The target was the tail terminator from Cohnella, or possibly a single domain of that protein. The site lay mostly along a helix near its N-terminus and the loops on either side.

Target sequence: MTTIFEVREAVIGTIGEAFPGMPILAEEIPQEQARPFFFVKDLPVVHSRIMGRRYVRSHSYEVQYFPSSIEGANQEILDVAERLTELLEQIRLGSGNLRGKGMRFETVEGVLRFMVTTDIHVFKTKEPVPLMGSASFKERVE

The starting design was a 72-residue minibinder: SAHEERMRILREAVEEIREALRSGRAADPEELYRRAAERAHARLEELRKRNPSVAERSRKMIEEMLREAVEQ

The two are predicted to dock like this:
Amino acid sequence: MTTIFEVREAVIGTIGEAFPGMPILAEEIPQEQARPFFFVKDLPVVHSRIMGRRYVRSHSYEVQYFPSSIEGANQEILDVAERLTELLEQIRLGSGNLRGKGMRFETVEGVLRFMVTTDIHVFKTKEPVPLMGSASFKERVE
Amino acid sequence: SAHEERMRILREAVEEIREALRSGRAADPEELYRRAAERAHARLEELRKRNPSVAERSRKMIEEMLREAVEQ
Repeated sequence: MTTIFEVREAVIGTIGEAFPGMPILAEEIPQEQARPFFFVKDLPVVHSRIMGRRYVRSHSYEVQYFPSSIEGANQEILDVAERLTELLEQIRLGSGNLRGKGMRFETVEGVLRFMVTTDIHVFKTKEPVPLMGSASFKERVE
Repeated sequence: SAHEERMRILREAVEEIREALRSGRAADPEELYRRAAERAHARLEELRKRNPSVAERSRKMIEEMLREAVEQ
């Protein structure tokens, strides 16, 4: 079953492969970090029950891009936003792909903030078991 | 690729912890997570020296990631 960190690392890896040599940070931004760079922020994971034992686990990320210059980087930012939009429709995970959706972006104080969500469909094979002793759930025959 | 190697390093750390817990020989689970995170961090830092697009993660963050994965 795909873990939370595998999704997180797949998003980072997909960006890294498309932007070779571009620093990608995920915890904090060092005071002297050279531009340009990405900072990838995890947003809370949301679990939603669809039906029975079928669930959707939604993973959302805020991808920040700090452009080469502090001012006058509007075109650079738009170019990156368009590249991310196309790129993140297919997030590589092992031999398969996750689909990026719900994409939107804005520029705040010269930094691109790009949002993306990907869903993992989960089927739980076990429900909580009542304390049953030796009883069987299907036993109509003693 | 560097990102595939990063994933491999993290998965190996998760399996190391799962095996130790499964065997029942871990006297202190917190130390198990800390040591596995320390080893993974060292491997990831070596990878980052040649691959700046591999995201930096502190030893503490790696420990949290491993704990999430094992408990998931």

All structures and binding effects described here were computed, and none was measured in the laboratory. Each variant was made from the current lead, at first the starting design, and compared with it. Mutations always refer to the binder.

With Pro52→Gln + Ala55→Gln + Arg57→Glu + Glu68→Leu, predicted affinity fell steeply. In the loop before the binder's third helix, Pro52 had rested on target Gly21, Ala55 had touched target Ile12, and Arg57 had formed a salt bridge with target Glu9. Glu68, in the third helix, had only grazed the target. The variant could not be docked reliably. Placing an acid beside Glu9 was a plausible cause, but the mutations were not separated.

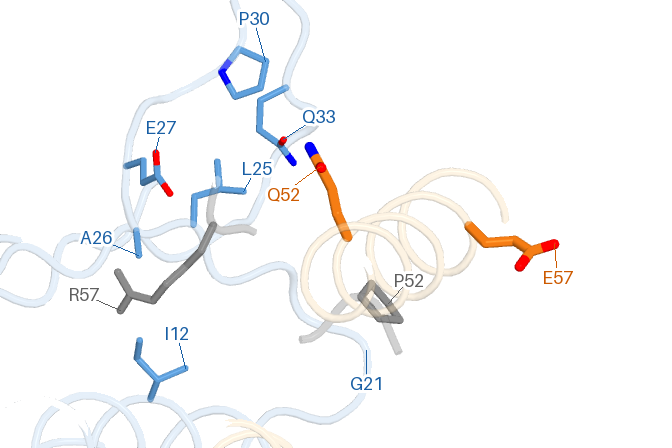
Arg57→Glu and Pro52→Gln overlaid on the earlier pose near target Ile12, Gly21, Ala26 and Glu27, with old side chains gray, new ones orange and target residues blue. These views use one predicted model apiece and draw its polar contacts as dashes; the description keeps to bonds found in a majority of the models.

Arg57→Trp alone reduced predicted binding. The arginine had paired with target Glu9, although it also lay near the like charge of target Arg8. Tryptophan offered a broad ring but no charge, and the variant's placement was uncertain. In this design, the salt bridge may have been worth more than relief from the repulsion.

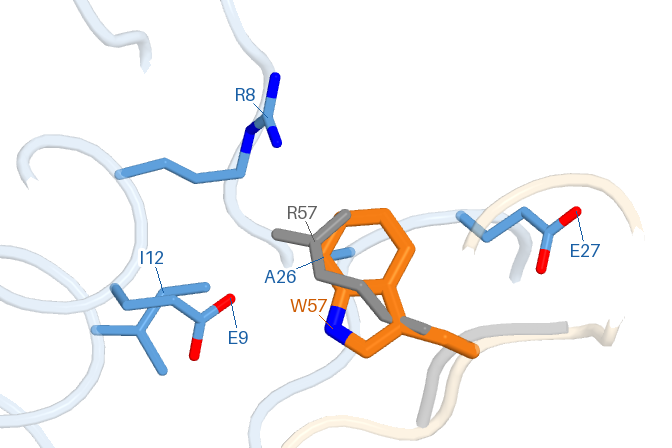
Arg57→Trp with target Arg8, Glu9, Ile12, Ala26 and Glu27.

The variant Met7→Lys + Arg57→Lys + Glu68→Asn + Gln72→Asp ranked far lower. Met7, in the binder's first helix, had lain against target Glu6 and Glu9, and the C-terminal Gln72 had hydrogen-bonded to the backbone of target Thr2 and Ile4. Lysine kept the charge at 57, while asparagine removed it at 68. No dependable complex emerged, and the loss could not be assigned to one mutation.

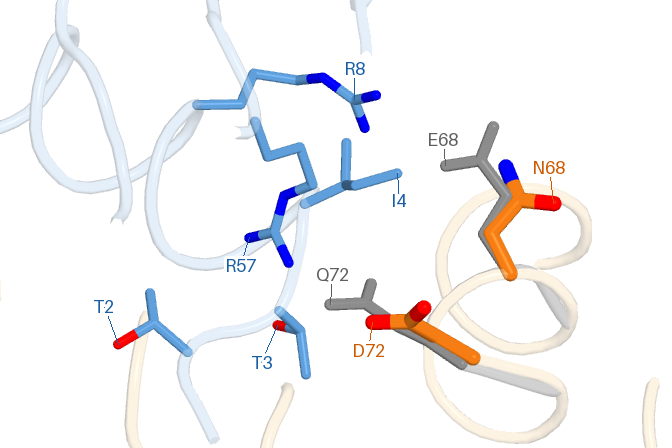
Gln72→Asp and Glu68→Asn overlaid on the earlier pose near target Thr2, Thr3, Ile4 and Arg8.

Arg6→Lys was predicted to diminish binding. From the first helix, Arg6 had both leaned on target Glu9 and formed a salt bridge with it. Lysine preserved the charge but had a shorter reach and fewer hydrogen-bond donors. That may have mattered here, though the model was too uncertain to show it.

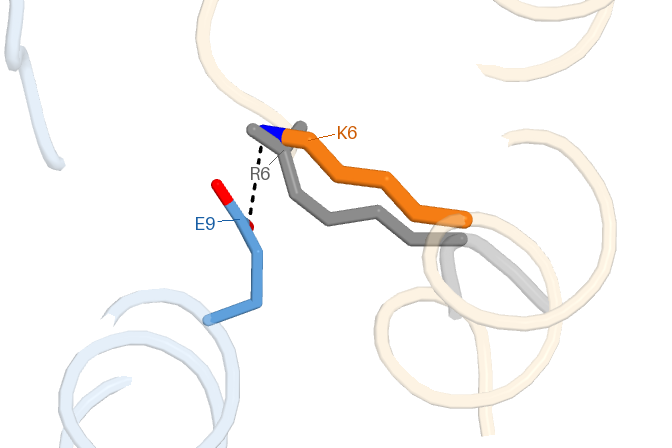
Arg6→Lys with target Glu9.

Ala69→Gly left predicted binding essentially unchanged. Near the end of the third helix, the alanine's methyl group had sat against target Thr3 and Phe5, which glycine only brushed. This small contact apparently contributed little, and the starting design remained the current lead.

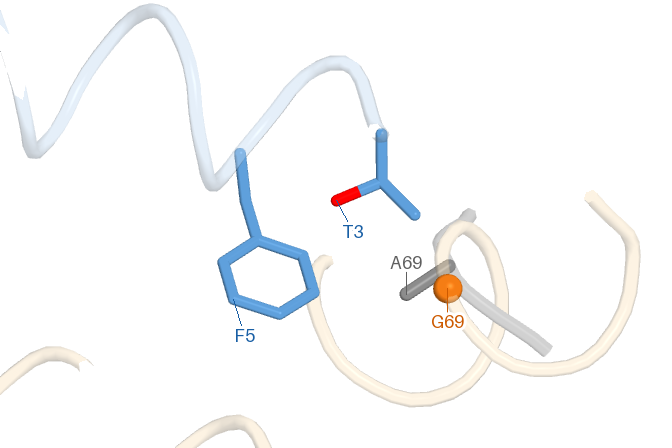
Ala69→Gly with target Thr3 and Phe5.

Arg57→Asn was inferior by the score. The short, neutral amide could not reproduce the loop arginine's salt bridge to target Glu9, and no trustworthy binding mode was found. As with tryptophan, removing the positive charge near target Arg8 was not enough to help the starting design.

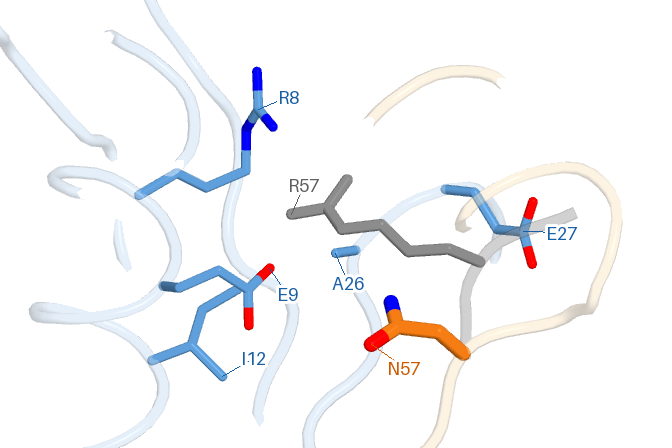
Arg57→Asn with target Arg8, Glu9, Ile12, Ala26 and Glu27.

Predicted binding was greatly reduced by Pro52→Phe + Glu56→Asp + Arg57→Lys + Ser58→Asp. All four lay in the binder's loop, where Glu56 had made little contact but Ser58 had hydrogen-bonded to target Glu27 through both backbone and side chain. The variant had no well-defined position on the target. An aspartate facing Glu27 could have been repelled, and a phenylalanine could have crowded target Gly21, but neither was tested alone.

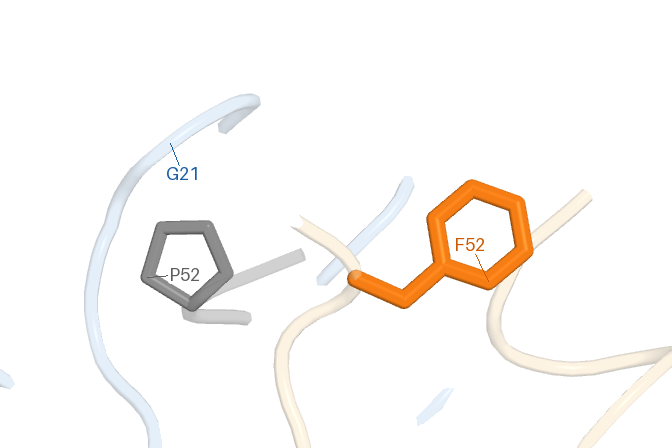
Pro52→Phe overlaid on the earlier pose beside target Gly21.

With Leu44→Ile + Glu56→Pro + Met61→Lys + Ala69→Gly, predicted affinity rose. Position 44, in the second helix, had no persistent target contact before or after. Pro56 settled against target Leu25, whereas the glutamate had only skimmed target Ile24, Ala26 and Glu27. Lys61, in the third helix, lay against Glu27 as the methionine had, and Gly69 again gave up most of the contact with target Thr3 and Phe5.

Elsewhere, binder Arg11 gained packing on target Glu6 and binder Gln72 on target Ile4. Binder Ala55 left target Ile12, and binder Glu4 came near the like charge of target Glu17. Proline may have stiffened the loop, and lysine may have suited the acidic Glu27, but only the glycine had been tried alone, with no clear effect. This variant became the current lead, and all four mutations were carried forward.

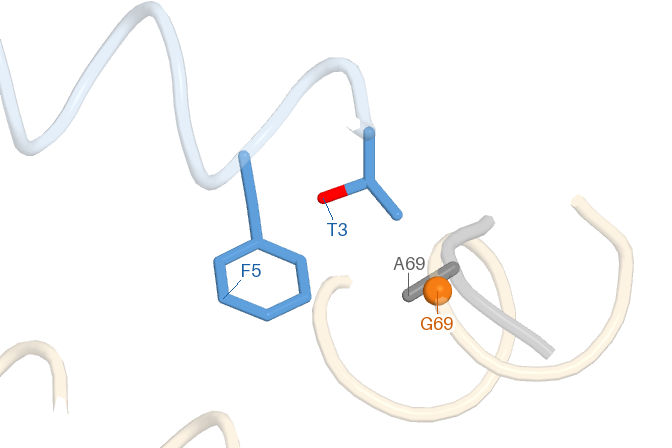
Ala69→Gly with target Thr3 and Phe5.

Arg6→His + Ser53→Glu + Ser58→Tyr + Glu68→Met ranked much lower. In the current lead, loop residue Ser53 touched target Gly21, and Glu68 now lay against target Ile4 and formed a salt bridge with target Arg8. The mutations removed that ion pair, replaced Arg6 opposite target Glu9 with a mostly neutral residue, and enlarged both serines, including the one bonded to target Glu27. Any of these could have contributed, and the variant's pose was unresolved.

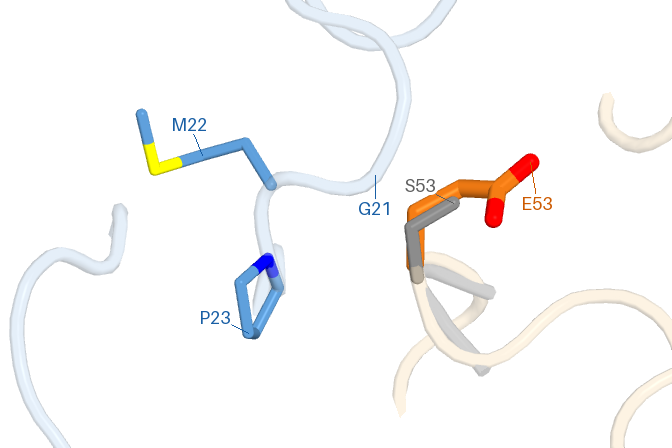
Ser53→Glu overlaid on the earlier pose near target Gly21, Met22 and Pro23.

Glu4→Ser + Leu10→Glu + Arg57→Glu + Met65→Ser was predicted to diminish binding sharply. Binder Glu4 had paired with target Arg92, while Leu10 and Met65, from the first and third helices, had both covered target Phe5 and Glu9. The variant stripped away that nonpolar cover and put acids at 10 and 57, where Glu9 would be expected to repel them. It yielded no reliable complex in which to weigh these effects.

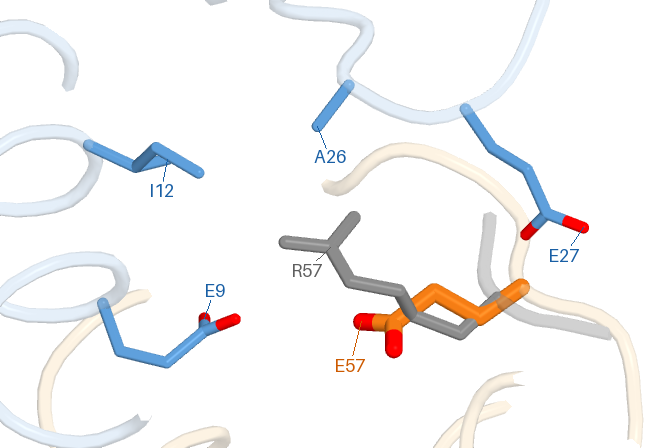
Arg57→Glu overlaid on the earlier pose near target Glu9, Ile12, Ala26 and Glu27.

Met65→Val reduced predicted binding. Valine still touched target Phe5 but no longer reached target Glu9. The long, flexible methionine probably filled this space better than a short, branched side chain, which is also less favorable in a helix.

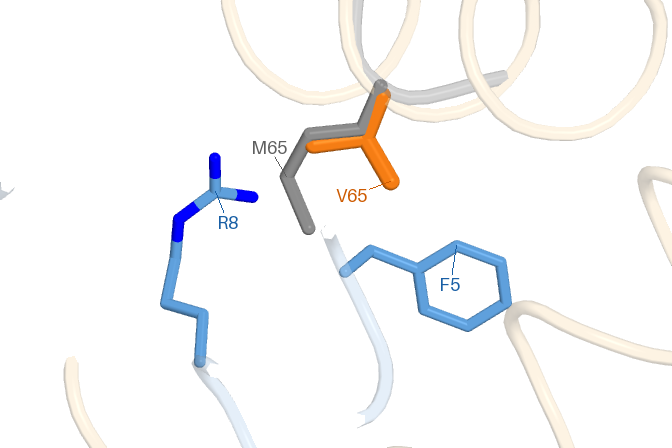
Met65→Val with target Phe5 and Arg8, the old binder overlaid on the new pose.

Glu68→Arg was far inferior by the score. The glutamate had rested on target Ile4 and paired with target Arg8, so the mutation set a positive charge where a negative one had been attracted. Repulsion was a reasonable inference, although the variant could not be placed with any certainty.

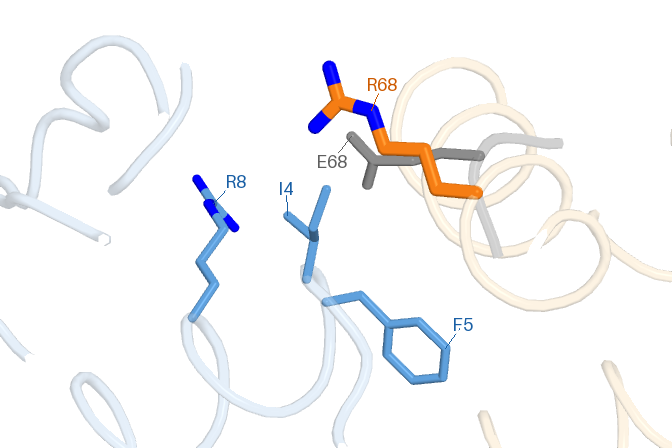
Glu68→Arg with target Ile4, Phe5 and Arg8.

Ala55→Leu ranked lower. In the current lead, this loop alanine touched target Leu25, and leucine extended the contact to target Ile12, Ile24 and Ala26. The added packing did not explain the loss. The larger side chain may have displaced the loop from a better position.

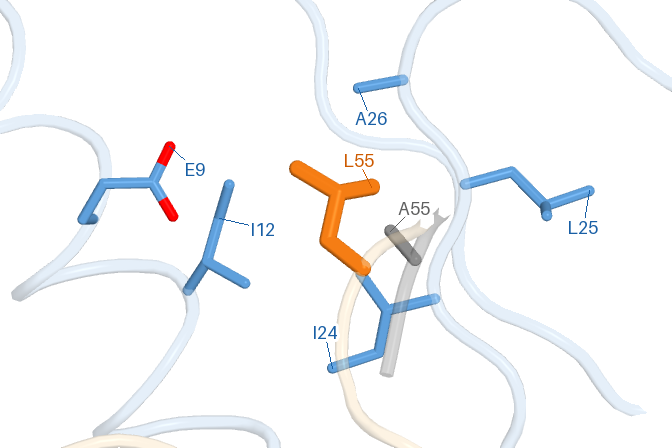
Ala55→Leu with target Glu9, Ile12, Ile24, Leu25 and Ala26.

For His3→Lys, predicted affinity fell markedly. His3, at the start of the first helix, had lain over target Gly13 and Gly16, where the absence of side chains left the helix backbone exposed. A flat ring probably suited that surface better than a flexible, charged chain, but there was no credible model of the new complex.

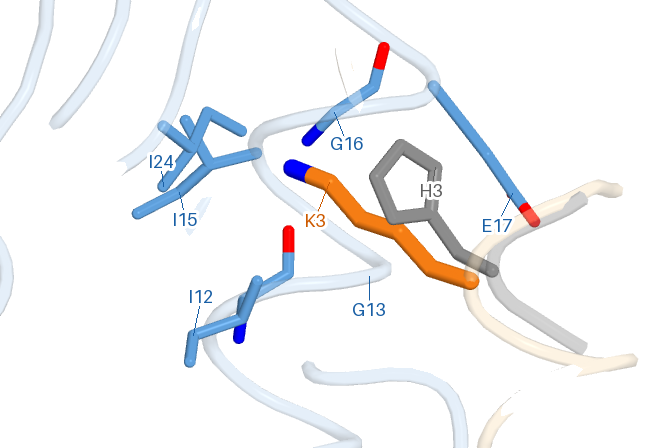
His3→Lys overlaid on the earlier pose near target Ile12, Gly13, Gly16 and Glu17.

His3→Asp also greatly reduced predicted binding, and its docking was likewise uncertain. Aspartate offered little surface to cover the target's glycines and brought a negative charge toward an acidic helix. Since both charges fared badly, the common cause was more likely the loss of the ring or the cost of burying a charge.

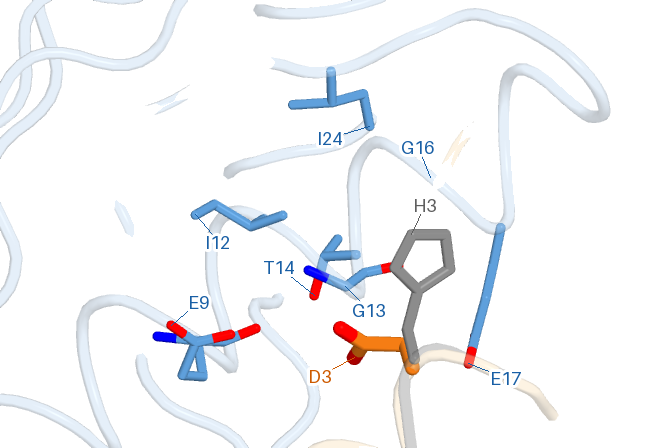
His3→Asp overlaid on the earlier pose near target Glu9, Gly13, Gly16 and Glu17.

Glu68→Met ranked far lower. Methionine might have kept the packing on target Ile4, but it could not pair with target Arg8, and no stable placement was predicted. Together with the arginine variant, this suggested that the current lead depended on the carboxylate at 68, beyond simply needing to avoid a positive charge there.

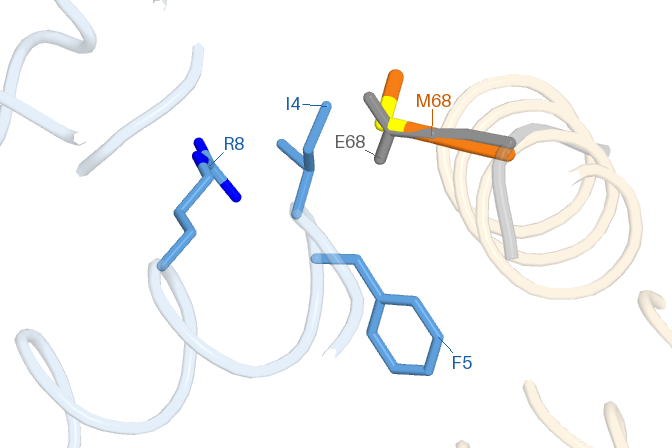
Glu68→Met with target Ile4, Phe5 and Arg8.

Arg57→Trp, made in the current lead, was predicted to boost binding greatly. The arginine had contributed a salt bridge to target Glu9. Tryptophan kept a hydrogen bond to that residue and spread across target Arg8, Glu9, Ala26 and Glu27, spanning the target's helix and loop. Binder Glu68 lost its salt bridge to Arg8, so that pair was evidently dispensable once the ring was present.

The same mutation had lowered predicted binding in the starting design. Pro56 or Lys61 may have prepared the loop to present the ring, though no variant established which of the intervening mutations mattered. Trp57 was kept in the current lead.

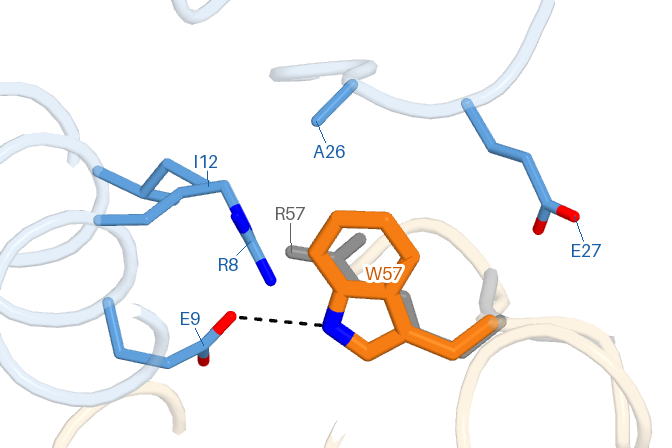
Arg57→Trp with target Arg8, Glu9, Ile12, Ala26 and Glu27.

Arg6→Lys improved predicted binding in this new background. Arg6 had by then retained only its salt bridge to target Glu9, whereas lysine both formed the bridge and lay against the glutamate. Binder Ser53 shifted from target Gly21 to Gly16 and Ile24, and binder Ala55 regained target Ile12. Packing was lost between binder Ser1 and target Glu17, and between binder Met7 and target Leu93.

This mutation, too, had been unfavorable in the starting design. The slimmer lysine may have fitted better once Trp57 shared Glu9 with it. The variant became the current lead.

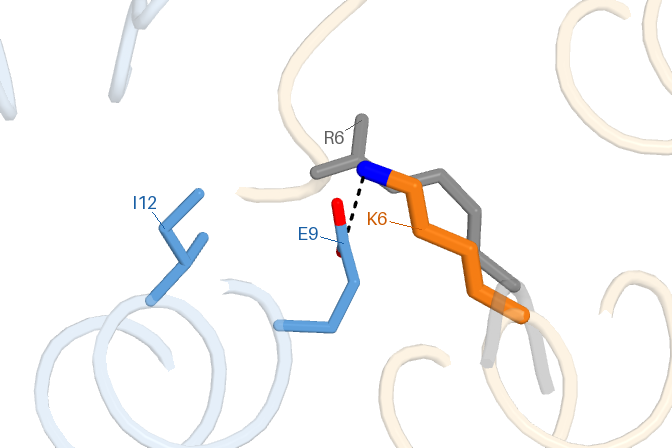
Arg6→Lys with target Glu9 and Ile12.

With Gly69→Ala, predicted binding was about the same. The restored methyl group met target Thr3 and Phe5 again, and binder Gln72 gained a hydrogen bond to the backbone of target Thr2. Meanwhile, binder Ser53 lost target Ile24, and binder Glu68 lost a hydrogen bond to the backbone of Phe5. The exchange seemed to balance out, and Gly69 stayed.

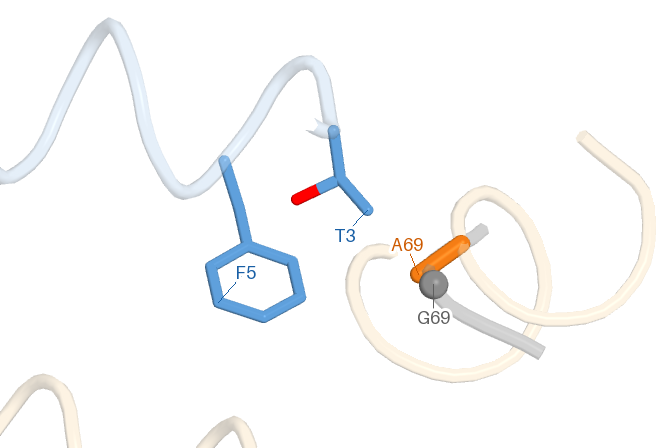
Gly69→Ala with target Thr3 and Phe5.

The best design overall carried Arg6→Lys + Leu44→Ile + Glu56→Pro + Arg57→Trp + Met61→Lys + Ala69→Gly. It ranked far higher than the starting design, and its interface was predicted with confidence.

Final sequence: SAHEEKMRILREAVEEIREALRSGRAADPEELYRRAAERAHARIEELRKRNPSVAPWSRKKIEEMLREGVEQ

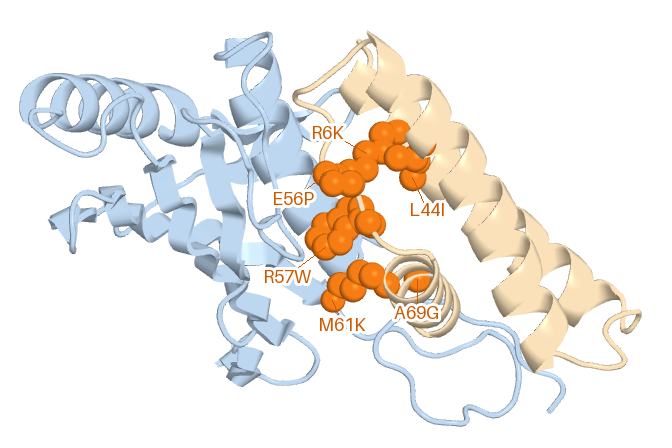
The final complex, with the target pale blue, the binder pale orange and the side chains that differ from the start as orange spheres.

The predictions favored a binder that surrounded target Glu9 with a positive residue at position 6 and, in the remodelled loop, a tryptophan at 57 that also covered target Arg8, Ala26 and Glu27. Target Phe5 was covered by nonpolar binder residues Leu10, Val14 and Met65, with methionine preferred to valine at 65. The glycine patch at target positions 13 and 16 favored histidine at binder position 3 over either charged replacement. Glutamate was preferred at binder position 68, beside target Ile4, Phe5 and Arg8, although it was not retested after Trp57 arrived.

Along the target's loop, the best model had a small Ala55, Pro56 against target Leu25, and Ser58 and Lys61 at target Glu27. Binder Glu4 and Arg11 added salt bridges to target Arg92 and Glu6. Apart from Ala55, these residues were not tested individually, while position 69 accepted glycine or alanine equally well.

The predictions argued against a charge at 3, leucine's bulk at 55, a short branched residue at 65 and loss of the acid at 68. Acids facing target Glu9 or Glu27 also looked unfavorable, though they appeared only in combined variants. The preferences for Trp57 and Lys6 depended on the rest of the binder, so the predictions favored using them together with the other retained mutations.